# Mutating an antibody Fv against a Catenuloplanes DUF302 protein

The target was a DUF302 domain-containing protein from Catenuloplanes.

Target sequence: MSATARHLAFALQALGETTNDVAEFLTAGGWTGLRSDGRACPIAIYLSSVVPNISDVYVTPYELVVVTADGEEIDTVLPVGPSDFVSAFDDGAYDDLAAVITDEFGEVTDDLER

Starting VH and VL, each numbered sequentially: VH: QVQLQESGPGLVAPSQSLSITCTVSGFSLTYYDDNWVRQPPGKGLEWLGMILFSGIPFYNSALKSRLSISKDNSKSQVFLKMNSLHTDDTARYYCARDNGEVIEYWGQGTTLTVSS VL: DIVLTQSPASLSASVGETVTITCRASGNIDGELAWYQQKQGKSPQLLVYYATSLLDGVPSRFSGSGSGTQYSLKINSLQPDDFGSYYCQHDLTPPFTFGGGTKLEIK

Predicted structure:
Amino acid sequence: MSATARHLAFALQALGETTNDVAEFLTAGGWTGLRSDGRACPIAIYLSSVVPNISDVYVTPYELVVVTADGEEIDTVLPVGPSDFVSAFDDGAYDDLAAVITDEFGEVTDDLER
Amino acid sequence: QVQLQESGPGLVAPSQSLSITCTVSGFSLTYYDDNWVRQPPGKGLEWLGMILFSGIPFYNSALKSRLSISKDNSKSQVFLKMNSLHTDDTARYYCARDNGEVIEYWGQGTTLTVSS
Amino acid sequence: DIVLTQSPASLSASVGETVTITCRASGNIDGELAWYQQKQGKSPQLLVYYATSLLDGVPSRFSGSGSGTQYSLKINSLQPDDFGSYYCQHDLTPPFTFGGGTKLEIK
């Protein structure tokens, strides 16, 4: 198993087993993301931060695709906890993990768009 | 030259806490994972846990409630803490460098004795 | 957690003999297995990784084999320096458990 595949598997394991465990882990680390965006959801941001040599990541409730800097593609399934979290987050749960978007005047706007 | 050196209290009373420091040189903790392994006198090796270069820790399932692994990259140090010590925790404690695929370098280890 | 069952627990052999140590995993580990040698009073040293790959500098009389749940370390033509303890370890997923060890003693 490559070092990247190993670190990816370990990073997924660290998220936890339940939706709330995953949310607490992501909150503690400050990983916020966009709803309904597989490249920018909280889990995608987390994995891009902690797994070495990632050039691209795509996360859905049932599929995780990672592309390494060397061009290796890792296609796998999310564990139940992370999968359930992605579904709940995309449905509007865990608002504190939704990325804050500012307008051109530096004021915070709502990032709950579709 | 890659080196890892463990330092700890040597002797601790039961129910107290352990803190062991692994000081590394010849490499950066921002690029390598670190493992902790112990060996009771005359017995085999027991994996205690690890900390990834990113700072994510993993623990031995049976010991997880008593273990904490952290690090300070700027000081080149990894820390092992264990609470609620028993006499069964008497062992030699090692830290070891992991390159993401294999554990390739071991420290000399430091002995902990848990006794009244 | 994956349990590694290592056998035999101890073994006596003479210089020049060939010995085999086995390691059985409680679940498939896909070749994610390492072998370590530990001489009396010393830290463990890596011999084999990925079940079959010898670390640079390890004598070719050492060989690792196996797949799935069954793995072996073979030492051909034992030398005096080969006596000590041997451990297998998996590194598929944490926790990275060790086998119970095999003590190889001079006969």

All structures and binding effects described here were predicted by computation rather than measured.

## Trial 1: VH S54A + VL P94A

VH S54 rested against target V50, while VL P94 touched target F10 and made a backbone hydrogen bond to target Q13. Changing both to alanine gave a predicted gain and became the working design. VH A54 stayed against V50, and VL A94 only grazed F10 and Q13. These contacts did not explain the gain, and neither mutation could be credited alone.

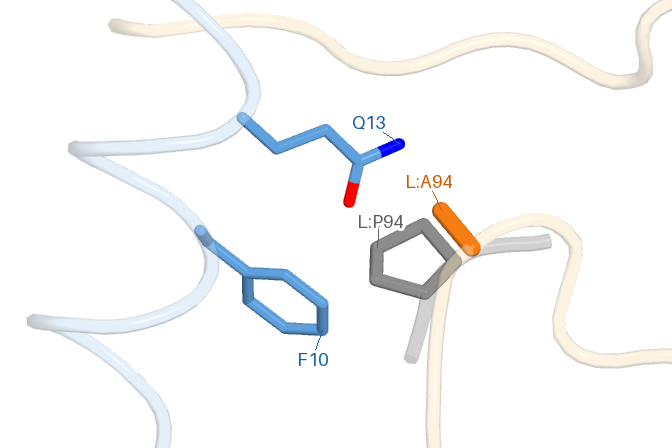
VL P94A beside target F10 and Q13, with the old side chain gray, the new one orange and target residues blue. Each close-up shows one of several predicted models, with close polar atoms joined by dashes; the discussion ignores those that don't recur across predictions.

## Trial 2: VH D33M

VH D33, in CDR-H1, formed a salt bridge with target R6 and a hydrogen bond to target H7. Methionine brought a predicted loss and was dropped. It lay against target H7 and F10, and VL A94 gained a backbone hydrogen bond to target Q13, but these apparently could not replace aspartate's polar interactions.

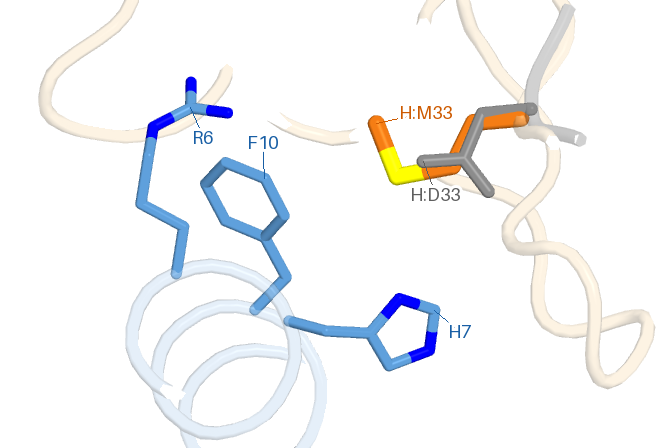
VH D33M with target R6, H7 and F10.

## Trial 3: VH F53I

In CDR-H2, VH F53 leaned on target H7 and P52. Isoleucine produced a predicted gain and joined the working design. It only brushed those residues, so the ring seemed dispensable, although the contacts gave no clear reason for the improvement.

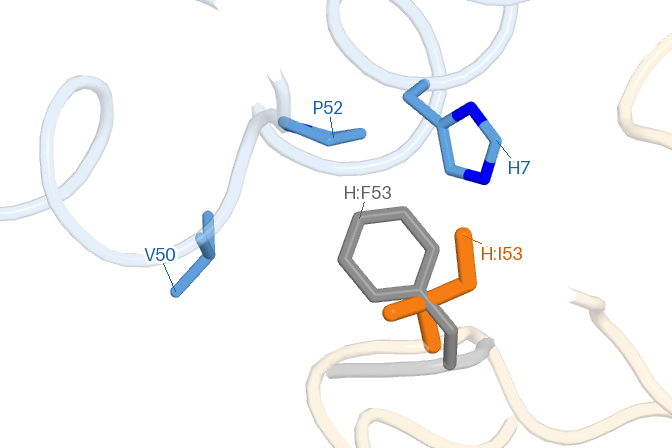
VH F53I with target H7, V50 and P52.

## Trial 4: VH D33M

Methionine was tried with VH I53 present, replacing the aspartate that paired with target R6 and both touched and hydrogen-bonded target H7. The predicted loss was large, and D33 stayed. M33 met target H7 and F10, and VH I53 settled against H7, but nonpolar contact seemed a poor exchange for the salt bridge.

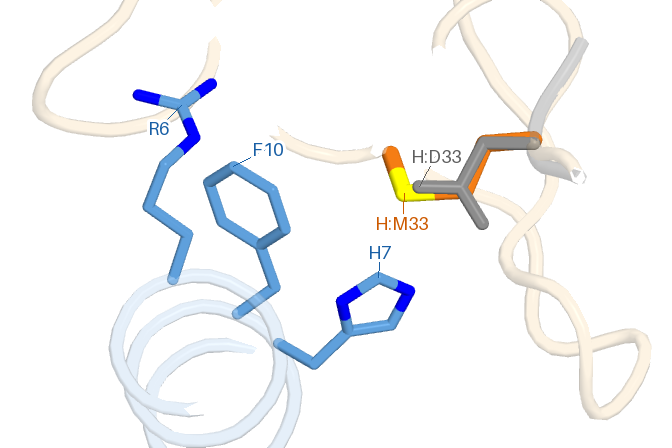
VH D33M near target R6, H7 and F10.

## Trial 5: VH G100S

VH G100, in CDR-H3, made a backbone hydrogen bond to target R6. Serine was rejected after a large predicted loss. It kept that bond and added one to target H7, but R6 lost its salt bridge with VH D33 and picked up contacts with VL E32 and D91. Even a small side chain may have disturbed the arrangement around this arginine.

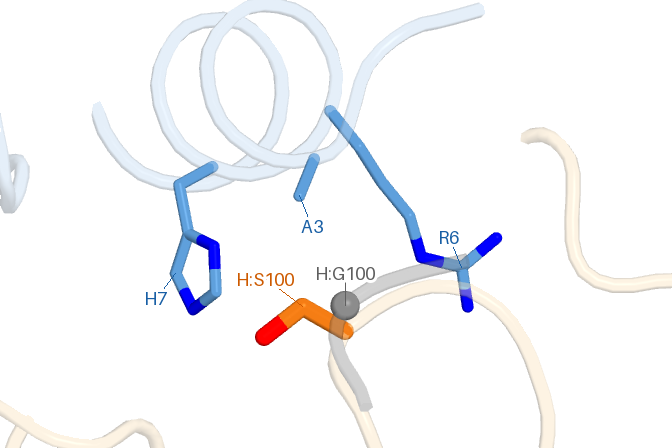
VH G100S with target A3, R6 and H7.

## Trial 6: VH D33N

Asparagine kept the approximate shape of VH D33, the partner of target R6 and H7, while removing its charge. A large predicted loss left the working design unchanged. N33 still hydrogen-bonded to H7, but neither it nor VH D98 formed a salt bridge with R6. Together with the methionine results, this suggested that position 33 needed a negative charge.

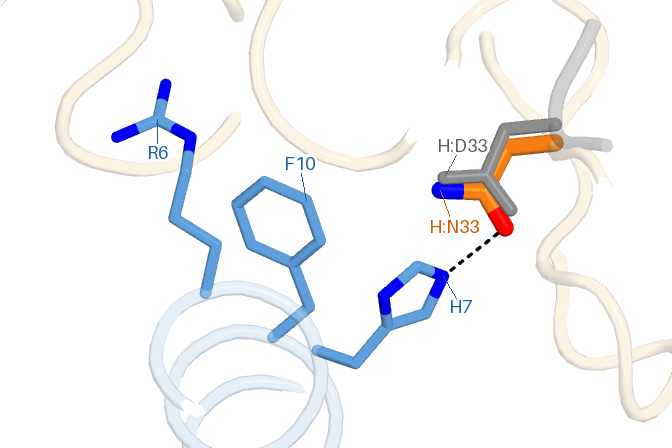
VH D33N with target R6, H7 and F10.

## Trial 7: VL Y50Q

VL Y50, in CDR-L2, hydrogen-bonded to the backbone of target M1. With glutamine, predicted binding was essentially unchanged, and the tyrosine was retained. Q50 made only faint contact with M1, implying that the hydrogen bond contributed little.

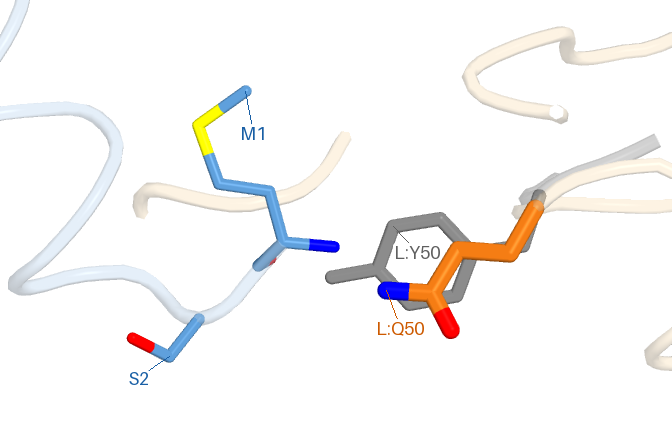
VL Y50Q with target M1 and S2.

## Trial 8: VL T93N

VL T93, in CDR-L3, sat just within reach of target F10 and Q13. A predicted gain carried asparagine into the working design. Its contacts were equally light and left the result unexplained. Replacing a beta-branched residue can alter a loop's preferred shape, which was one possible cause.

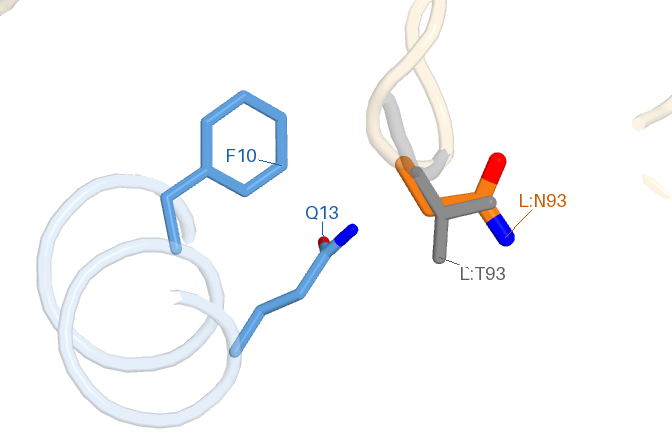
VL T93N with target F10 and Q13.

## Trial 9: VH D33M + VL L33V

VH D33 engaged target R6 and H7, whereas VL L33, in CDR-L1, had no persistent target contact. The pair caused a large predicted loss and was discarded. VL V33 also made no lasting contact. VH M33 lay against target H7 and F10, and R6 lost its salt bridges to VH positions 33 and 98. The resemblance to D33M alone pointed to that mutation, though L33V was never isolated.

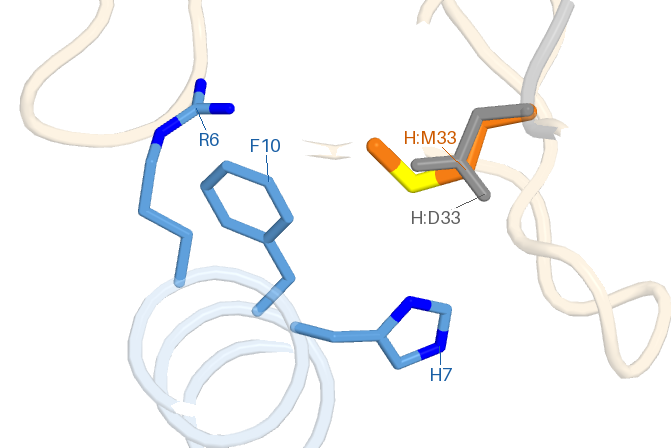
VH D33M beside target R6, H7 and F10.

## Trial 10: VH I56N + VH F58N

These CDR-H2 residues covered helical target surface, VH I56 at Y46 and V50, and VH F58 at F10, Q13 and A14. The asparagines gave a large predicted loss and were not kept. The complex could not be modelled reliably, leaving their contacts unknown. Small polar amides probably suited this largely hydrophobic patch poorly, but their separate effects were unresolved.

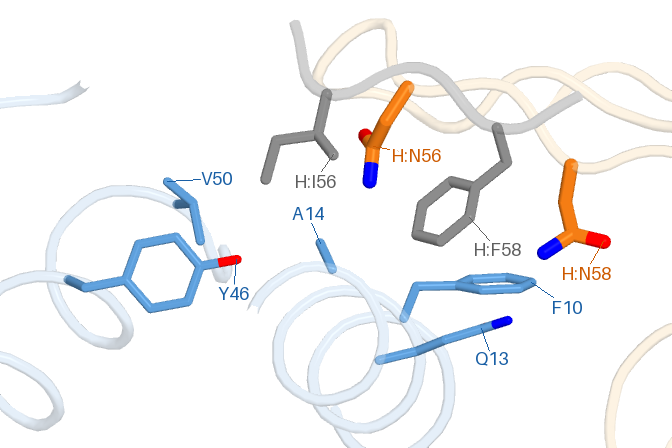
VH I56N + VH F58N with target F10, Q13, A14, Y46 and V50.

## Trial 11: VH D98N

VH D98, in CDR-H3, formed a salt bridge with target R6. Its neutral counterpart incurred a large predicted loss and was set aside. N98 had no stable target contact, and R6 also parted from VH D33 while pairing with VL E32. The charge at VH 98 probably helped position the arginine.

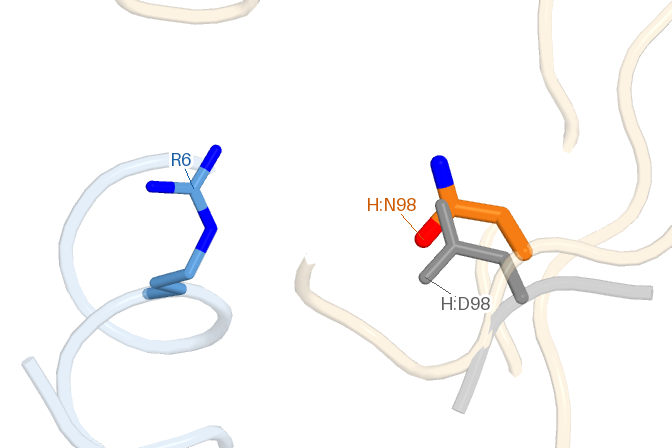
VH D98N with target R6.

## Trial 12: VH D33M

In the working design containing VL N93, methionine alone replaced VH D33, which held target R6 and H7. The result was a large predicted loss, so aspartate remained. M33 touched target H7 and F10, while R6 traded VH D98 for VL E32. Removing one acid again appeared to unsettle the surrounding charge network.

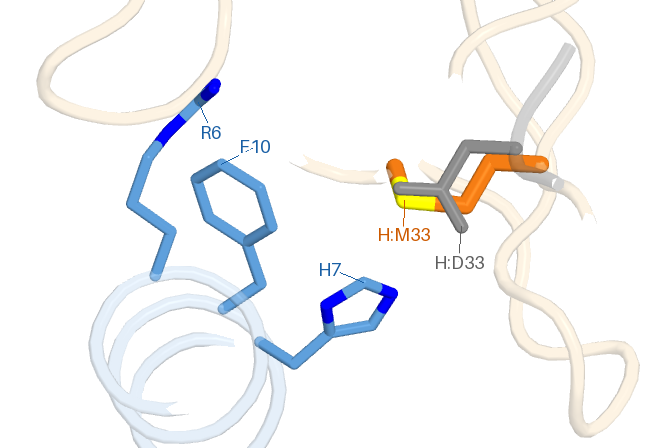
VH D33M alongside target R6, H7 and F10.

## Trial 13: VL Y50V

By this stage VL Y50 only skimmed target M1. Valine led to a predicted loss and was not adopted. It had no consistent target contact. Because glutamine had been tolerated earlier, the position may prefer a longer or more polar side chain, though such faint contacts were weak evidence.

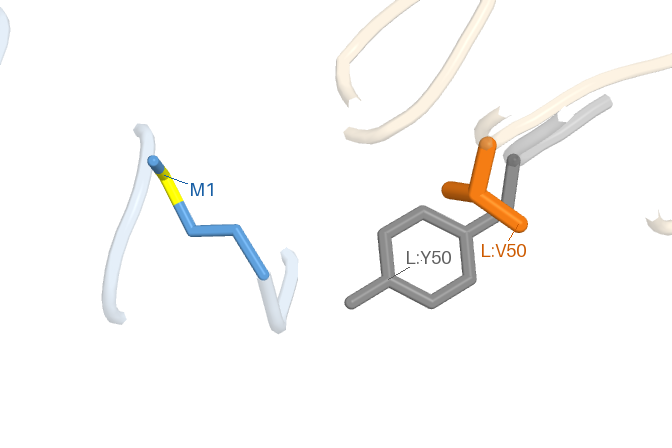
VL Y50V with target M1.

## Trial 14: VH D98E

Glutamate preserved the charge that VH D98 offered target R6 but added a methylene group. A large predicted loss ruled it out. E98 still formed the salt bridge, yet VH D33 lost its own, as it had with D98N. Side-chain length therefore seemed to matter alongside charge.

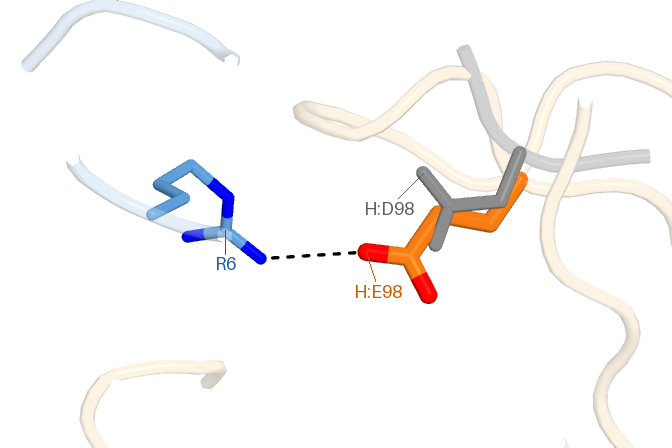
VH D98E with target R6.

## Trial 15: VH G100E

This mutation placed an acid at VH G100, whose link to target R6 was a backbone hydrogen bond. The design suffered a large predicted loss, and glycine was kept. No dependable binding geometry emerged. As with serine, there may have been too little room, or the loop may have needed glycine's backbone freedom.

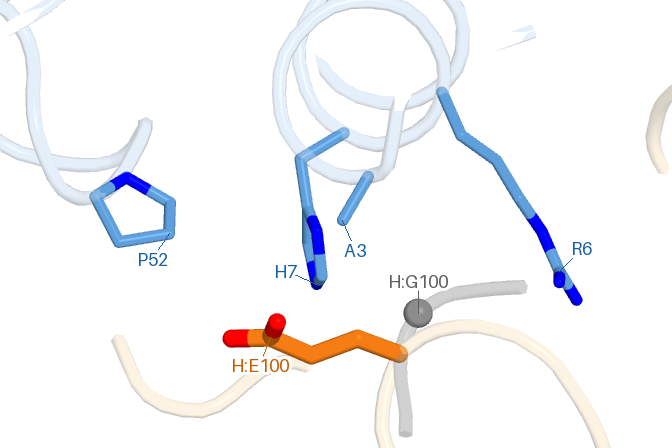
VH G100E with target A3, R6, H7 and P52.

## Trial 16: VH G100S

Serine was retried, now with VL N93 present, at the glycine that hydrogen-bonded to target R6. It was dropped with a large predicted loss. S100 touched target A3 and hydrogen-bonded to target H7, but the backbone bond to R6 vanished and VH E101 left A3. The added contacts apparently came at the expense of existing ones.

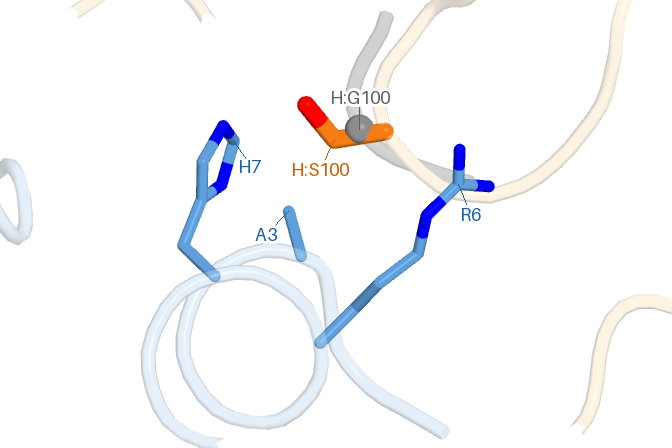
VH G100S near target A3, R6 and H7.

## Trial 17: VH D33M + VH E101L

VH D33 interacted with target R6 and H7, and VH E101, in CDR-H3, rested on target A3. Mutating both yielded a large predicted loss, and the working design stood. L101 contacted target S2 and A3 and made a backbone hydrogen bond to R6, while M33 met target H7 and F10. The salt bridges from VH 33 and 98 disappeared. D33M could plausibly account for the loss, leaving the effect of E101L unknown.

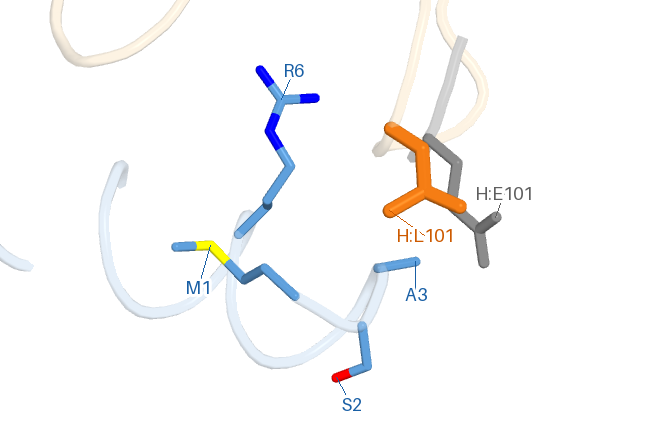
VH E101L with target M1, S2, A3 and R6.

## VH F53I + VH S54A + VL T93N + VL P94A

The best design combined the mutations from trials 1, 3 and 8. It showed a large predicted gain over the start, and its interface was modelled with confidence.

Final sequences: VH: QVQLQESGPGLVAPSQSLSITCTVSGFSLTYYDDNWVRQPPGKGLEWLGMILIAGIPFYNSALKSRLSISKDNSKSQVFLKMNSLHTDDTARYYCARDNGEVIEYWGQGTTLTVSS VL: DIVLTQSPASLSASVGETVTITCRASGNIDGELAWYQQKQGKSPQLLVYYATSLLDGVPSRFSGSGSGTQYSLKINSLQPDDFGSYYCQHDLNAPFTFGGGTKLEIK

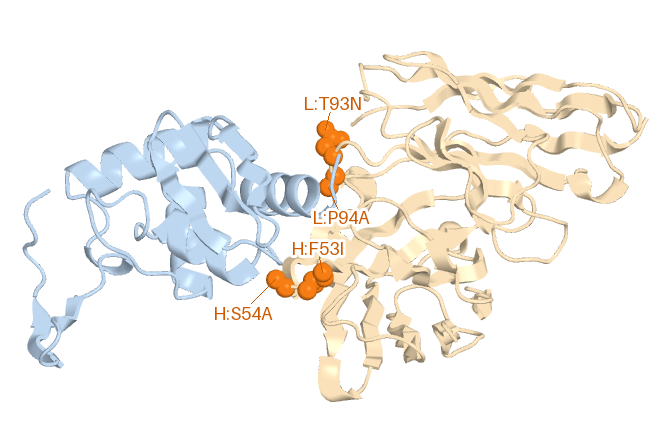
The whole final complex, with the target pale blue, the binder pale orange and side chains that differ from the start as orange spheres.

## What this target wants from a binder

The predictions favored short acidic side chains around target R6. VH D33 and D98 supplied them, joined in the final model by VL D91, with D33 also hydrogen-bonding to target H7. Glycine was preferred at VH 100, where it made a backbone hydrogen bond to R6.

They also favored hydrophobic cover on the target's helices. VH M50, L52 and F58 and VL F96 surrounded target F10, while VH I56 covered target Y46 and V50. Of these binder residues, only I56 and F58 were tested, and only together.

Predicted gains came from modest changes beside these anchors: isoleucine at VH 53, asparagine at VL 93, and the alanine pair at VH 54 and VL 94. The predictions argued against neutralizing either VH aspartate, lengthening VH D98, adding a side chain at VH 100, making VH 56 and 58 both polar, or placing valine at VL 50.